# Reading a nanobody interface with a YcfA family protein

The starting design is a nanobody of 113 residues, modelled against a bacterial YcfA family protein, with all three of its CDR loops and part of its framework touching the target.

Target sequence: MSEDRFMRGNEFIKKIQKLAKKRGISETVNSSRGKGSHVTLYFGERLTIVRNPKDELKTGTLKAMLSQLGITQNDLNDV

Starting nanobody: QVQLQESGGGLVQAGGSLRLSCAASGNDEVFDLMGWYRQAPGKEREFVAAITDGGRTAYADSVKGRFTISRDNAKNTVYLQMNSLKPEDTAVYYCASDQVDYWGQGTQVTVSS

Predicted starting complex, target first:
């Protein structure tokens, strides 16, 4: 729980890349065009966004991202 | 400030269809990823579908092939076309922005057997 409050967006991206490699599924990272600063992270057929990758992820934000990607906190901890 | 207003819920027979709408207004910086979530009585809120401002989509496994998310960026409106409805789809459906930064009030969908 406390570690989730200190994980930054770029660390999350790295963990998702490792998880994708472990599962043998595709992942890509695209920068946004136009408004706002964010990264779109594709994970198989799922996707999420990472706003300001240098910023810490709040617990609620992390929960939403995991739900959007269809993975659990345990999946994230195993990488 | 951001406002999200869902509409289109109701009572429908199993096998039927409904189309939900979510009108979004306010600060458009949080509309990069729009989505639908649902919560059945006594259960946690679960992800249903999401769509980027560029039109890329993702779906929960339980609804893939039956539900279609779409958006009209000019109207700031997101839609969920729900086909082949099952009693298990009964829930309050919520529209949410980005990382669930904002929710609507929800619209009830009831699927009778």
């Amino acid at each position: 729980m406390s570690e989730d409050r200190f994980m930054r967006g770029n660390e999350f991206i790295k963990k998702i890349q490792k998880l994708a490699k472990k599962r043998g599924i595709s992942e890509t990272v695209n920068s946004s065009r136009g408004k706002g600063s964010h990264v779109t992270l594709y994970f198989g057929e799922r996707l999420t966004i990472v706003r300001n990758p240098k910023d810490e992820l709040k617990t609620g934000t992390l929960k939403a991202m995991l739900s959007q990607l269809g993975i659990t906190q345990n999946d994230l901890n195993d990488v | 400030q951001v406002q999200l207003q869902e509409s289109g819920g109701g009572l429908v027979q199993a096998g039927g269809s409904l189309r939900l709408s979510c009108a979004a207004s306010g600060n458009d910086e949080v509309f990069d990823l729009m989505g639908w979530y649902r919560q059945a009585p006594g259960k946690e809120r679960e992800f249903v579908a999401a769509i980027t401002d560029g039109g890329r989509t993702a779906y929960a496994d339980s609804v893939k092939g039956r539900f279609t998310i779409s958006r009209d960026n000019a109207k700031n409106t997101v839609y969920l076309q729900m086909n082949s409805l099952k009693p298990e789809d009964t829930a309050v459906y919520y529209c949410a922005s980005d990382q669930v930064d904002y929710w609507g009030q929800g619209t009830q969908v009831t699927v009778s057997s």

Residues are numbered sequentially along each chain, not by an antibody scheme. Structures and changes in binding alike come from computer prediction, and none is measured in the lab.

The binder's CDR1 meets the target's strands: L33 rests on target L47, T48 and I49, while E29 and D32 engage target R51. CDR2 lies along target Y42, R46 and L47. In CDR3, D98 pairs with target R51, and Q99 reaches from target T48 and I49 to the helical residues T61, M65 and Q68. Framework residues Y37 and F47 also meet target Q68, and K64 pairs with target E45.

Each variant makes one substitution in the binder and is compared with the incumbent, the best design up to that point.

## 1. R56W

Q: Binder R56, in CDR2, lies against target Y42. How is tryptophan here predicted to change binding?

A: It erodes predicted binding sharply, so the starting design remains the incumbent. W56 spreads across target N30, R33, T40 and Y42, but binder F47 leaves target S67 and Q68, and binder Y59 loses its backbone hydrogen bond to target R46. The bulky ring may win local contact by tilting the binder off its other supports.

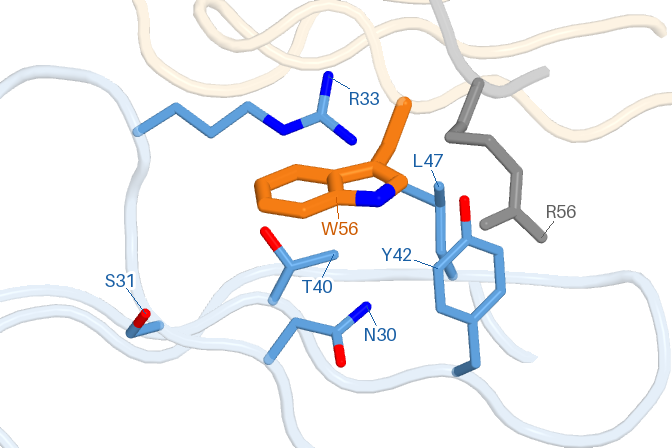
R56W near target N30, R33, T40 and Y42, with the old side chain gray, the new one orange and target residues blue. Dashes in these pictures mark polar contacts in a single prediction; a bond that most other predictions lack is treated as absent in the text.

## 2. A58S

Q: Binder A58, in CDR2, touches target R46. Would dropping A58S from the panel mean missing a better predicted binder?

A: Yes, it is predicted to bind better, and it becomes the incumbent. S58 touches target L47 as well as R46. Farther off, target R51 trades its salt bridge with binder D32 for one with D101, and sits closer against D98. Serine probably suits this spot by adding a polar group beside the target's strand with very little bulk.

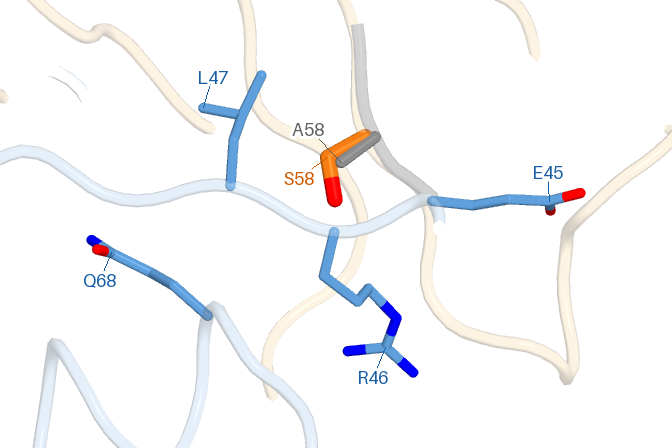
A58S beside target E45, R46 and L47.

## 3. L33Y

Q: Binder L33, in CDR1, rests on target L47, T48 and I49. True or false: L33Y weakens predicted binding.

A: True, and by a wide margin, so leucine stays. Y33 keeps those neighbours and adds a hydrogen bond to target Q68. The contacts alone do not explain the loss, though a long, rigid ring may fit this patch less comfortably than leucine.

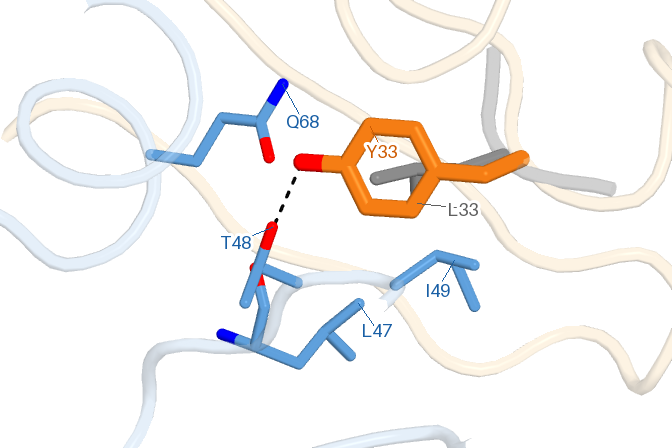
L33Y with target L47, T48, I49 and Q68.

## 4. D28W

Q: In the incumbent, D28 of CDR1 forms a salt bridge with K35, in a target loop. What does tryptophan here do to predicted binding?

A: It leaves predicted binding about as it is, and the incumbent stands. W28 finds no lasting partner, and binder Q99 slips off target I49 and M65. Binder D32 takes over the pairing with target K35, which may cushion the change.

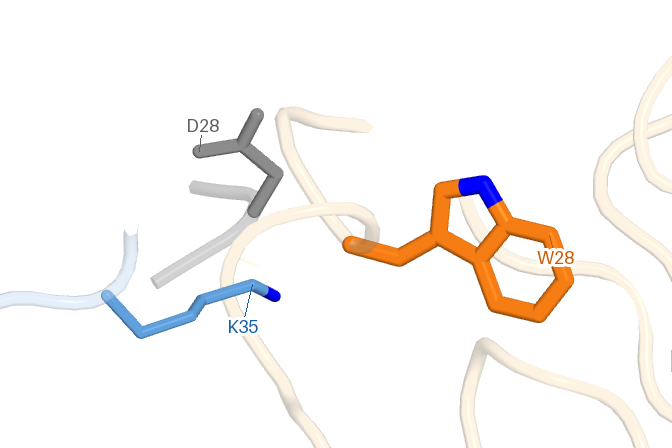
D28W and target K35.

## 5. D28I

Q: Isoleucine also removes the charge that pairs binder D28 with target K35. If we set D28I aside, do we miss a better predicted binder?

A: No, predicted binding declines, so we keep aspartate. I28 makes no stable contact, and binder D32 and D53 pair with target K35 instead. Binder Q99 loses both its close contact with target I49 and its hydrogen bond to that residue's backbone. Since tryptophan gives up the same salt bridge at no clear cost, this CDR3 disturbance is the likelier cause.

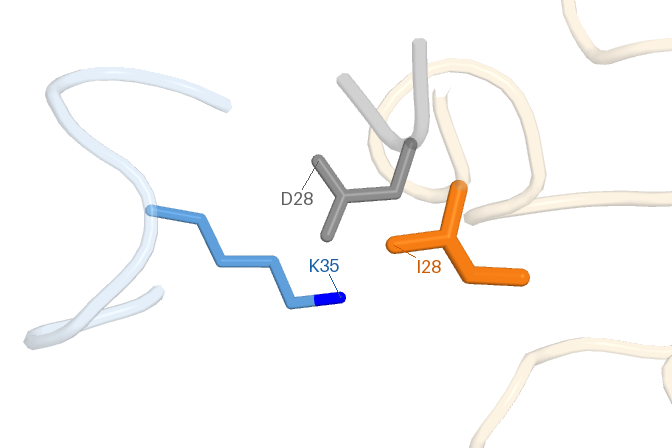
D28I and target K35.

## 6. T52R

Q: Binder T52, in CDR2, sits against target L47. True or false: T52R makes a weaker binder in the prediction.

A: True, it is predicted to be much weaker, and threonine stays. R52 still touches target L47 and gains hydrogen bonds to target T40 and Y42, so the contacts offer no clear explanation. A long, positive side chain may be hard to accommodate against a face already rich in arginine and lysine.

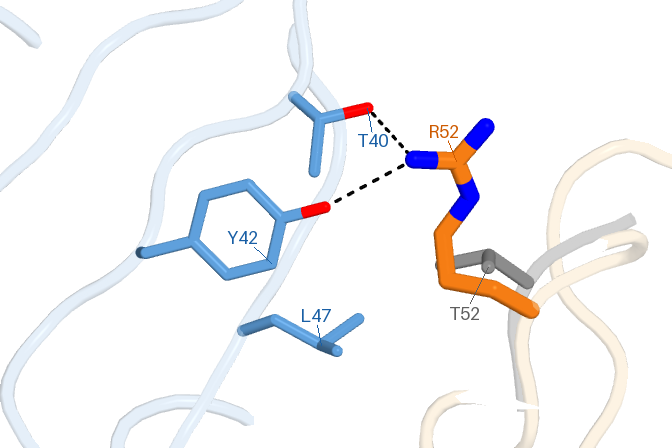
T52R among target T40, Y42 and L47.

## 7. D98Y

Q: Binder D98, in CDR3, touches target I49, forms a salt bridge with target R51 and makes a backbone hydrogen bond to target Q68. How does D98Y change the modelled binding?

A: It erodes the modelled binding and is not carried forward. Y98 lies against target I49 and R51 and hydrogen-bonds to the R51 backbone, but its links by charge to R51 and by backbone to Q68 are gone. Binder Q99 also pulls away from target I49 and M65. Binder E29 and D32 pick up R51, apparently without making up for the acid and the disturbed CDR3.

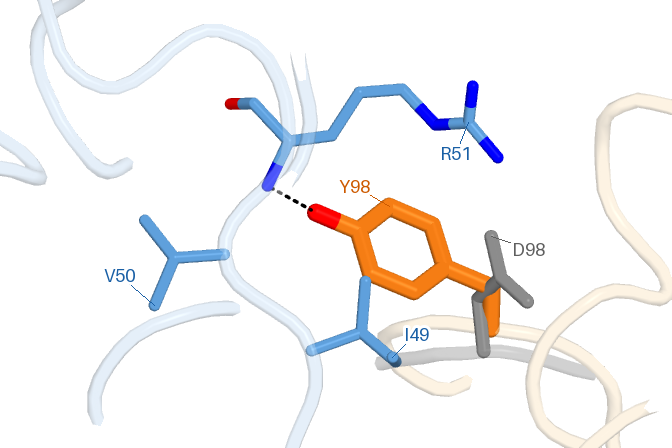
D98Y next to target I49, V50 and R51.

## 8. L33V

Q: Valine is a shorter hydrophobic replacement for binder L33, which covers target L47, T48 and I49. Would leaving L33V out cost us a better predicted binder?

A: No, predicted binding falls steeply, and the incumbent holds. The variant has no reliably placed complex, so we cannot read its contacts. Valine may be too short to fill the space as leucine does.

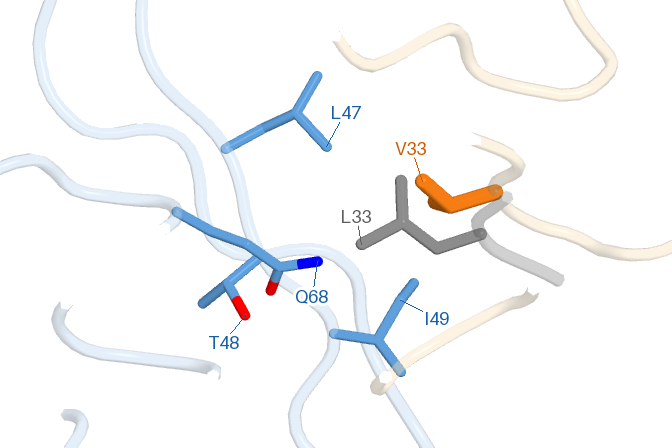
L33V with target L47, T48, I49 and Q68.

## 9. Q99W

Q: In the incumbent, Q99 of CDR3 nestles among target I49, T61 and M65, hydrogen-bonding to the I49 backbone and to target R51. True or false: Q99W lowers predicted binding.

A: True, the predicted loss is large, so glutamine stays. W99 keeps the backbone bond and the same neighbours, and presses against target V50 and R51, though it no longer hydrogen-bonds to R51. The double ring is plausibly too big for this niche between strand and helix.

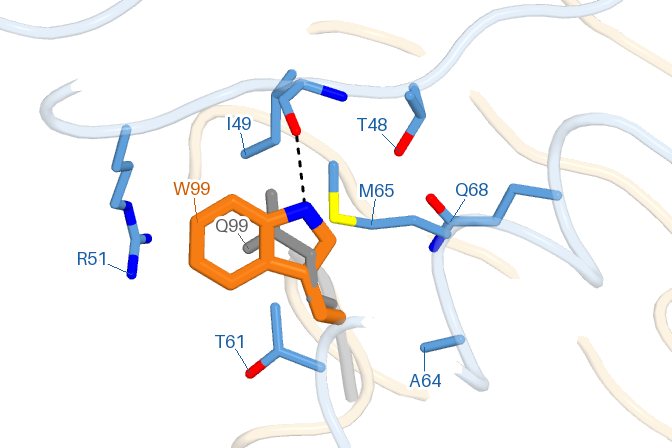
Q99W among target I49, R51, T61 and M65.

## 10. V100R

Q: Binder V100, in CDR3, touches A64 on the target's helix. What is V100R expected to do to binding?

A: It is expected to erode binding severely, and valine remains. R100 still touches target A64 but gains no partner. Target R51 loses contact with binder D98 and its salt bridge with D101, while gaining a backbone bond from binder E29. A positive charge may be unwelcome so near target K63, though the contacts do not establish this.

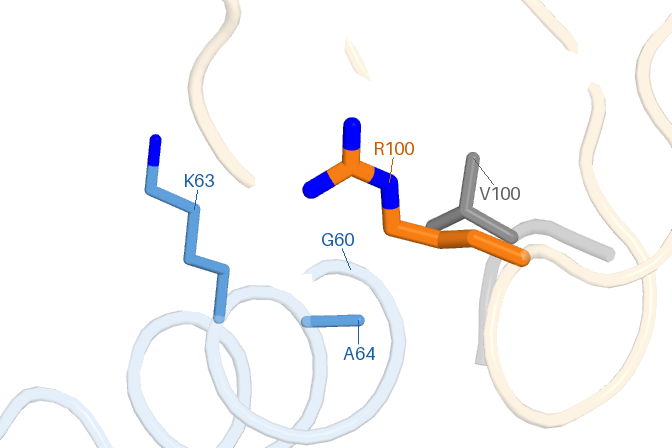
V100R near target G60, K63 and A64.

## 11. D28E

Q: Glutamate lengthens binder D28, the partner of target K35, while keeping its charge. Would discarding D28E mean overlooking a better predicted binder?

A: No, it is predicted to bind about the same, and the incumbent is unchanged. E28 does not hold a contact with the target. As with tryptophan, the salt bridge disappears at no clear cost, which suggests that it contributes little.

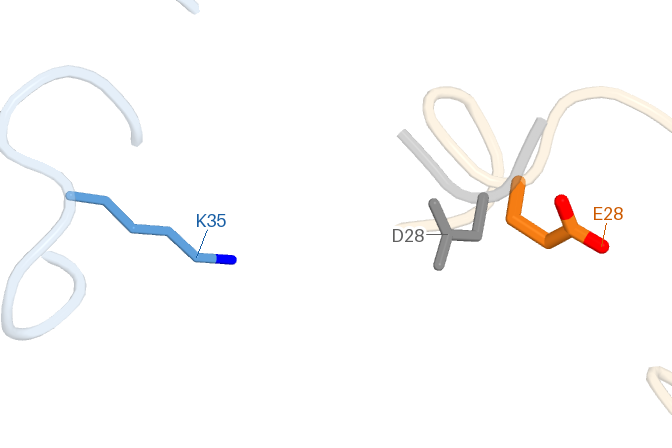
D28E and target K35.

## 12. S58L

Q: Binder S58 touches target R46 and L47. True or false: S58L reduces the computed binding strength.

A: True, computed binding is far weaker, so serine stays. L58 touches the same residues, but across the interface binder Q99 leaves target I49 and M65, and D98 loosens against target R51. With alanine and serine both faring better, leucine probably acts as a wedge that shifts the whole binder.

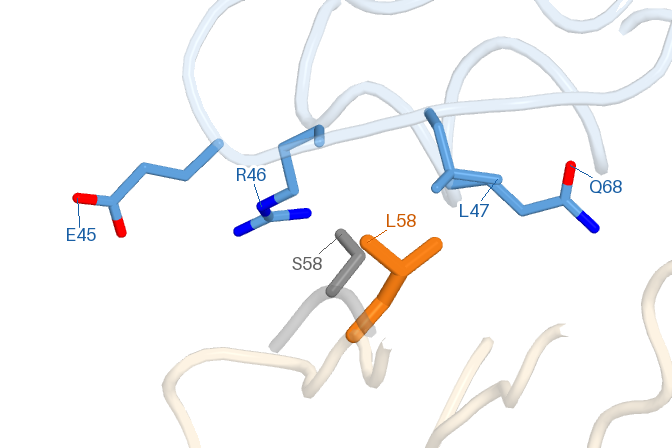
S58L beside target E45, R46 and L47.

## 13. Q99H

Q: Binder Q99 sits among target I49, T61 and M65, with hydrogen bonds to the I49 backbone and to target R51. How does histidine here change predicted binding?

A: It boosts predicted binding, and the design with both A58S and Q99H becomes the incumbent. H99 keeps the backbone bond and the contacts with I49, T61 and M65, while giving up the bond to R51. That arginine gains links to binder E29 and D32 and loses its salt bridge with D101. A compact, polar ring seems to fill the niche more snugly than glutamine, without tryptophan's bulk.

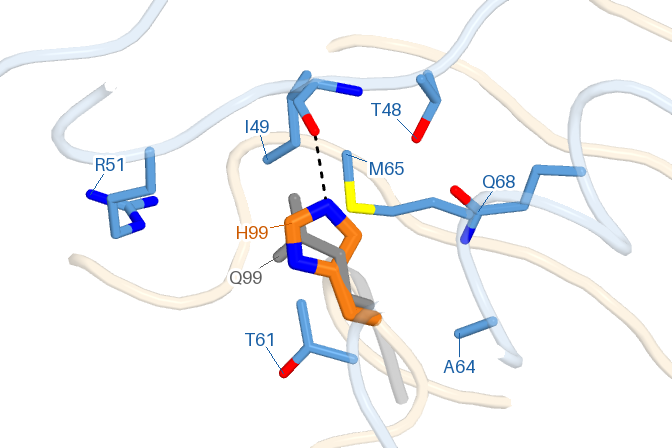
Q99H among target I49, R51, T61 and M65.

## 14. L33E

Q: L33E puts an acid where the binder's leucine meets target L47, T48 and I49. If we strike it from the panel, do we lose a better predicted binder?

A: No, predicted binding drops heavily, and we keep leucine. The prediction settles on no dependable arrangement of the two proteins. Burying a charge against this largely hydrophobic patch is likely to be costly.

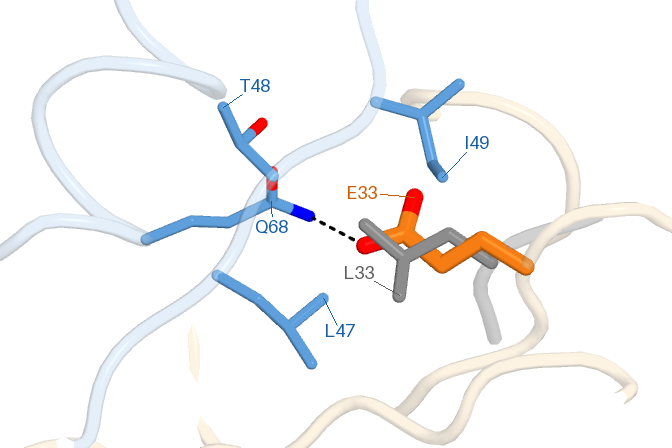
L33E with target L47, T48, I49 and Q68.

## 15. S58T

Q: In the current incumbent, binder S58 touches target R46 and L47 and also hydrogen-bonds to the L47 backbone. True or false: S58T is predicted to bind more weakly.

A: True, predicted binding weakens, though less than it does with leucine, and serine stays. T58 keeps both neighbours, but its hydrogen bond goes to the backbone of target E45 instead. The extra methyl group probably redirects the hydroxyl in a tight space.

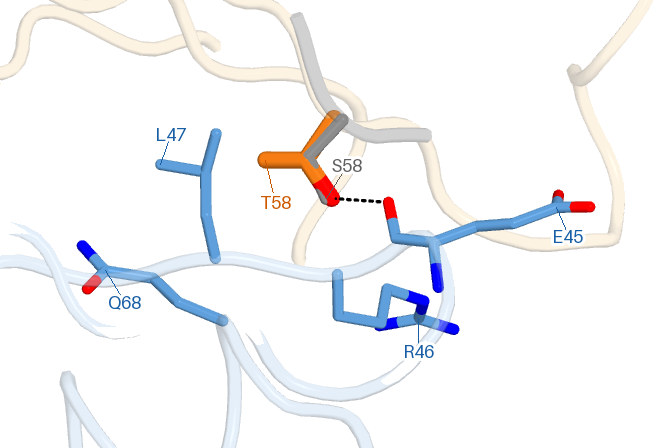
S58T beside target E45, R46 and L47.

## 16. L33N

Q: Asparagine is close in size to binder L33, which lies on target L47, T48 and I49, but it is polar. How does L33N affect predicted binding?

A: It erodes predicted binding greatly, and the incumbent stands. The complex is too uncertain to show contacts. Taken with tyrosine, valine and glutamate, this suggests that the patch needs both leucine's shape and its hydrophobic character.

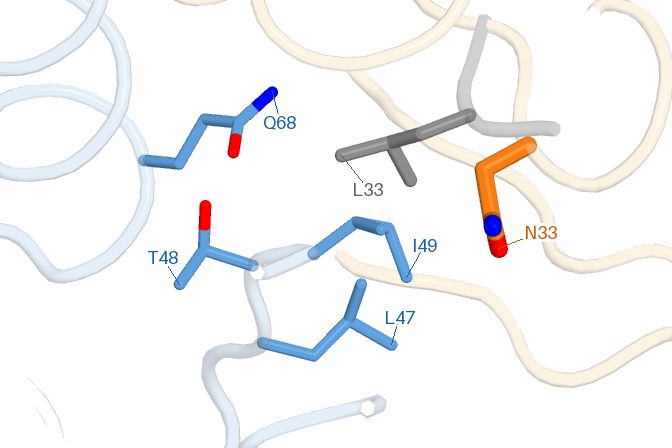
L33N with target L47, T48, I49 and Q68.

## What this target wants

The best design overall carries A58S and Q99H. It is predicted to bind far better than the start, with a confidently modelled interface.

Final nanobody: QVQLQESGGGLVQAGGSLRLSCAASGNDEVFDLMGWYRQAPGKEREFVAAITDGGRTSYADSVKGRFTISRDNAKNTVYLQMNSLKPEDTAVYYCASDHVDYWGQGTQVTVSS

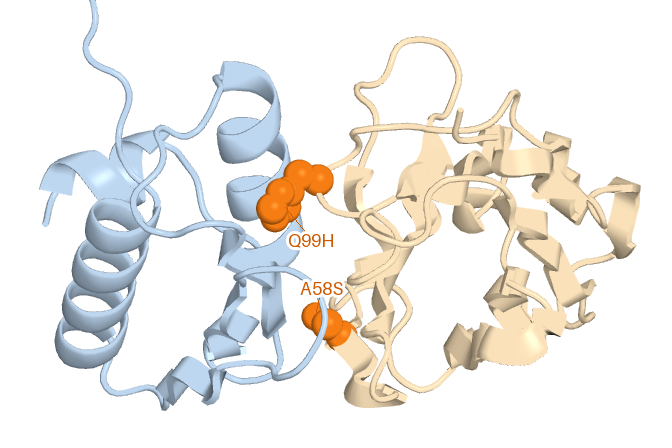
The whole final complex, with the target pale blue, the binder pale orange and the side chains that differ from the start as orange spheres.

The predictions favor a close fit along the target strand from R46 to R51. Binder position 33 does best with leucine over target L47, T48 and I49. Position 58 prefers serine, small enough to sit beside target R46 and able to bond to the L47 backbone. Position 99 prefers histidine, which bonds to the target's I49 backbone while touching T61 and M65 on the helix.

Around this core, the predictions favor keeping binder D98 as an acid facing target R51, along with T52, R56 and V100. Binder position 28 is more forgiving, accepting glutamate or tryptophan, though isoleucine fares worse.

The changes to avoid are large side chains at binder positions 58 and 99, tryptophan at 56, arginine at 52 or 100, and every tested replacement for L33. In these models, extra contacts often accompany weaker binding, and the gains come from modest substitutions that preserve the fit of the whole interface.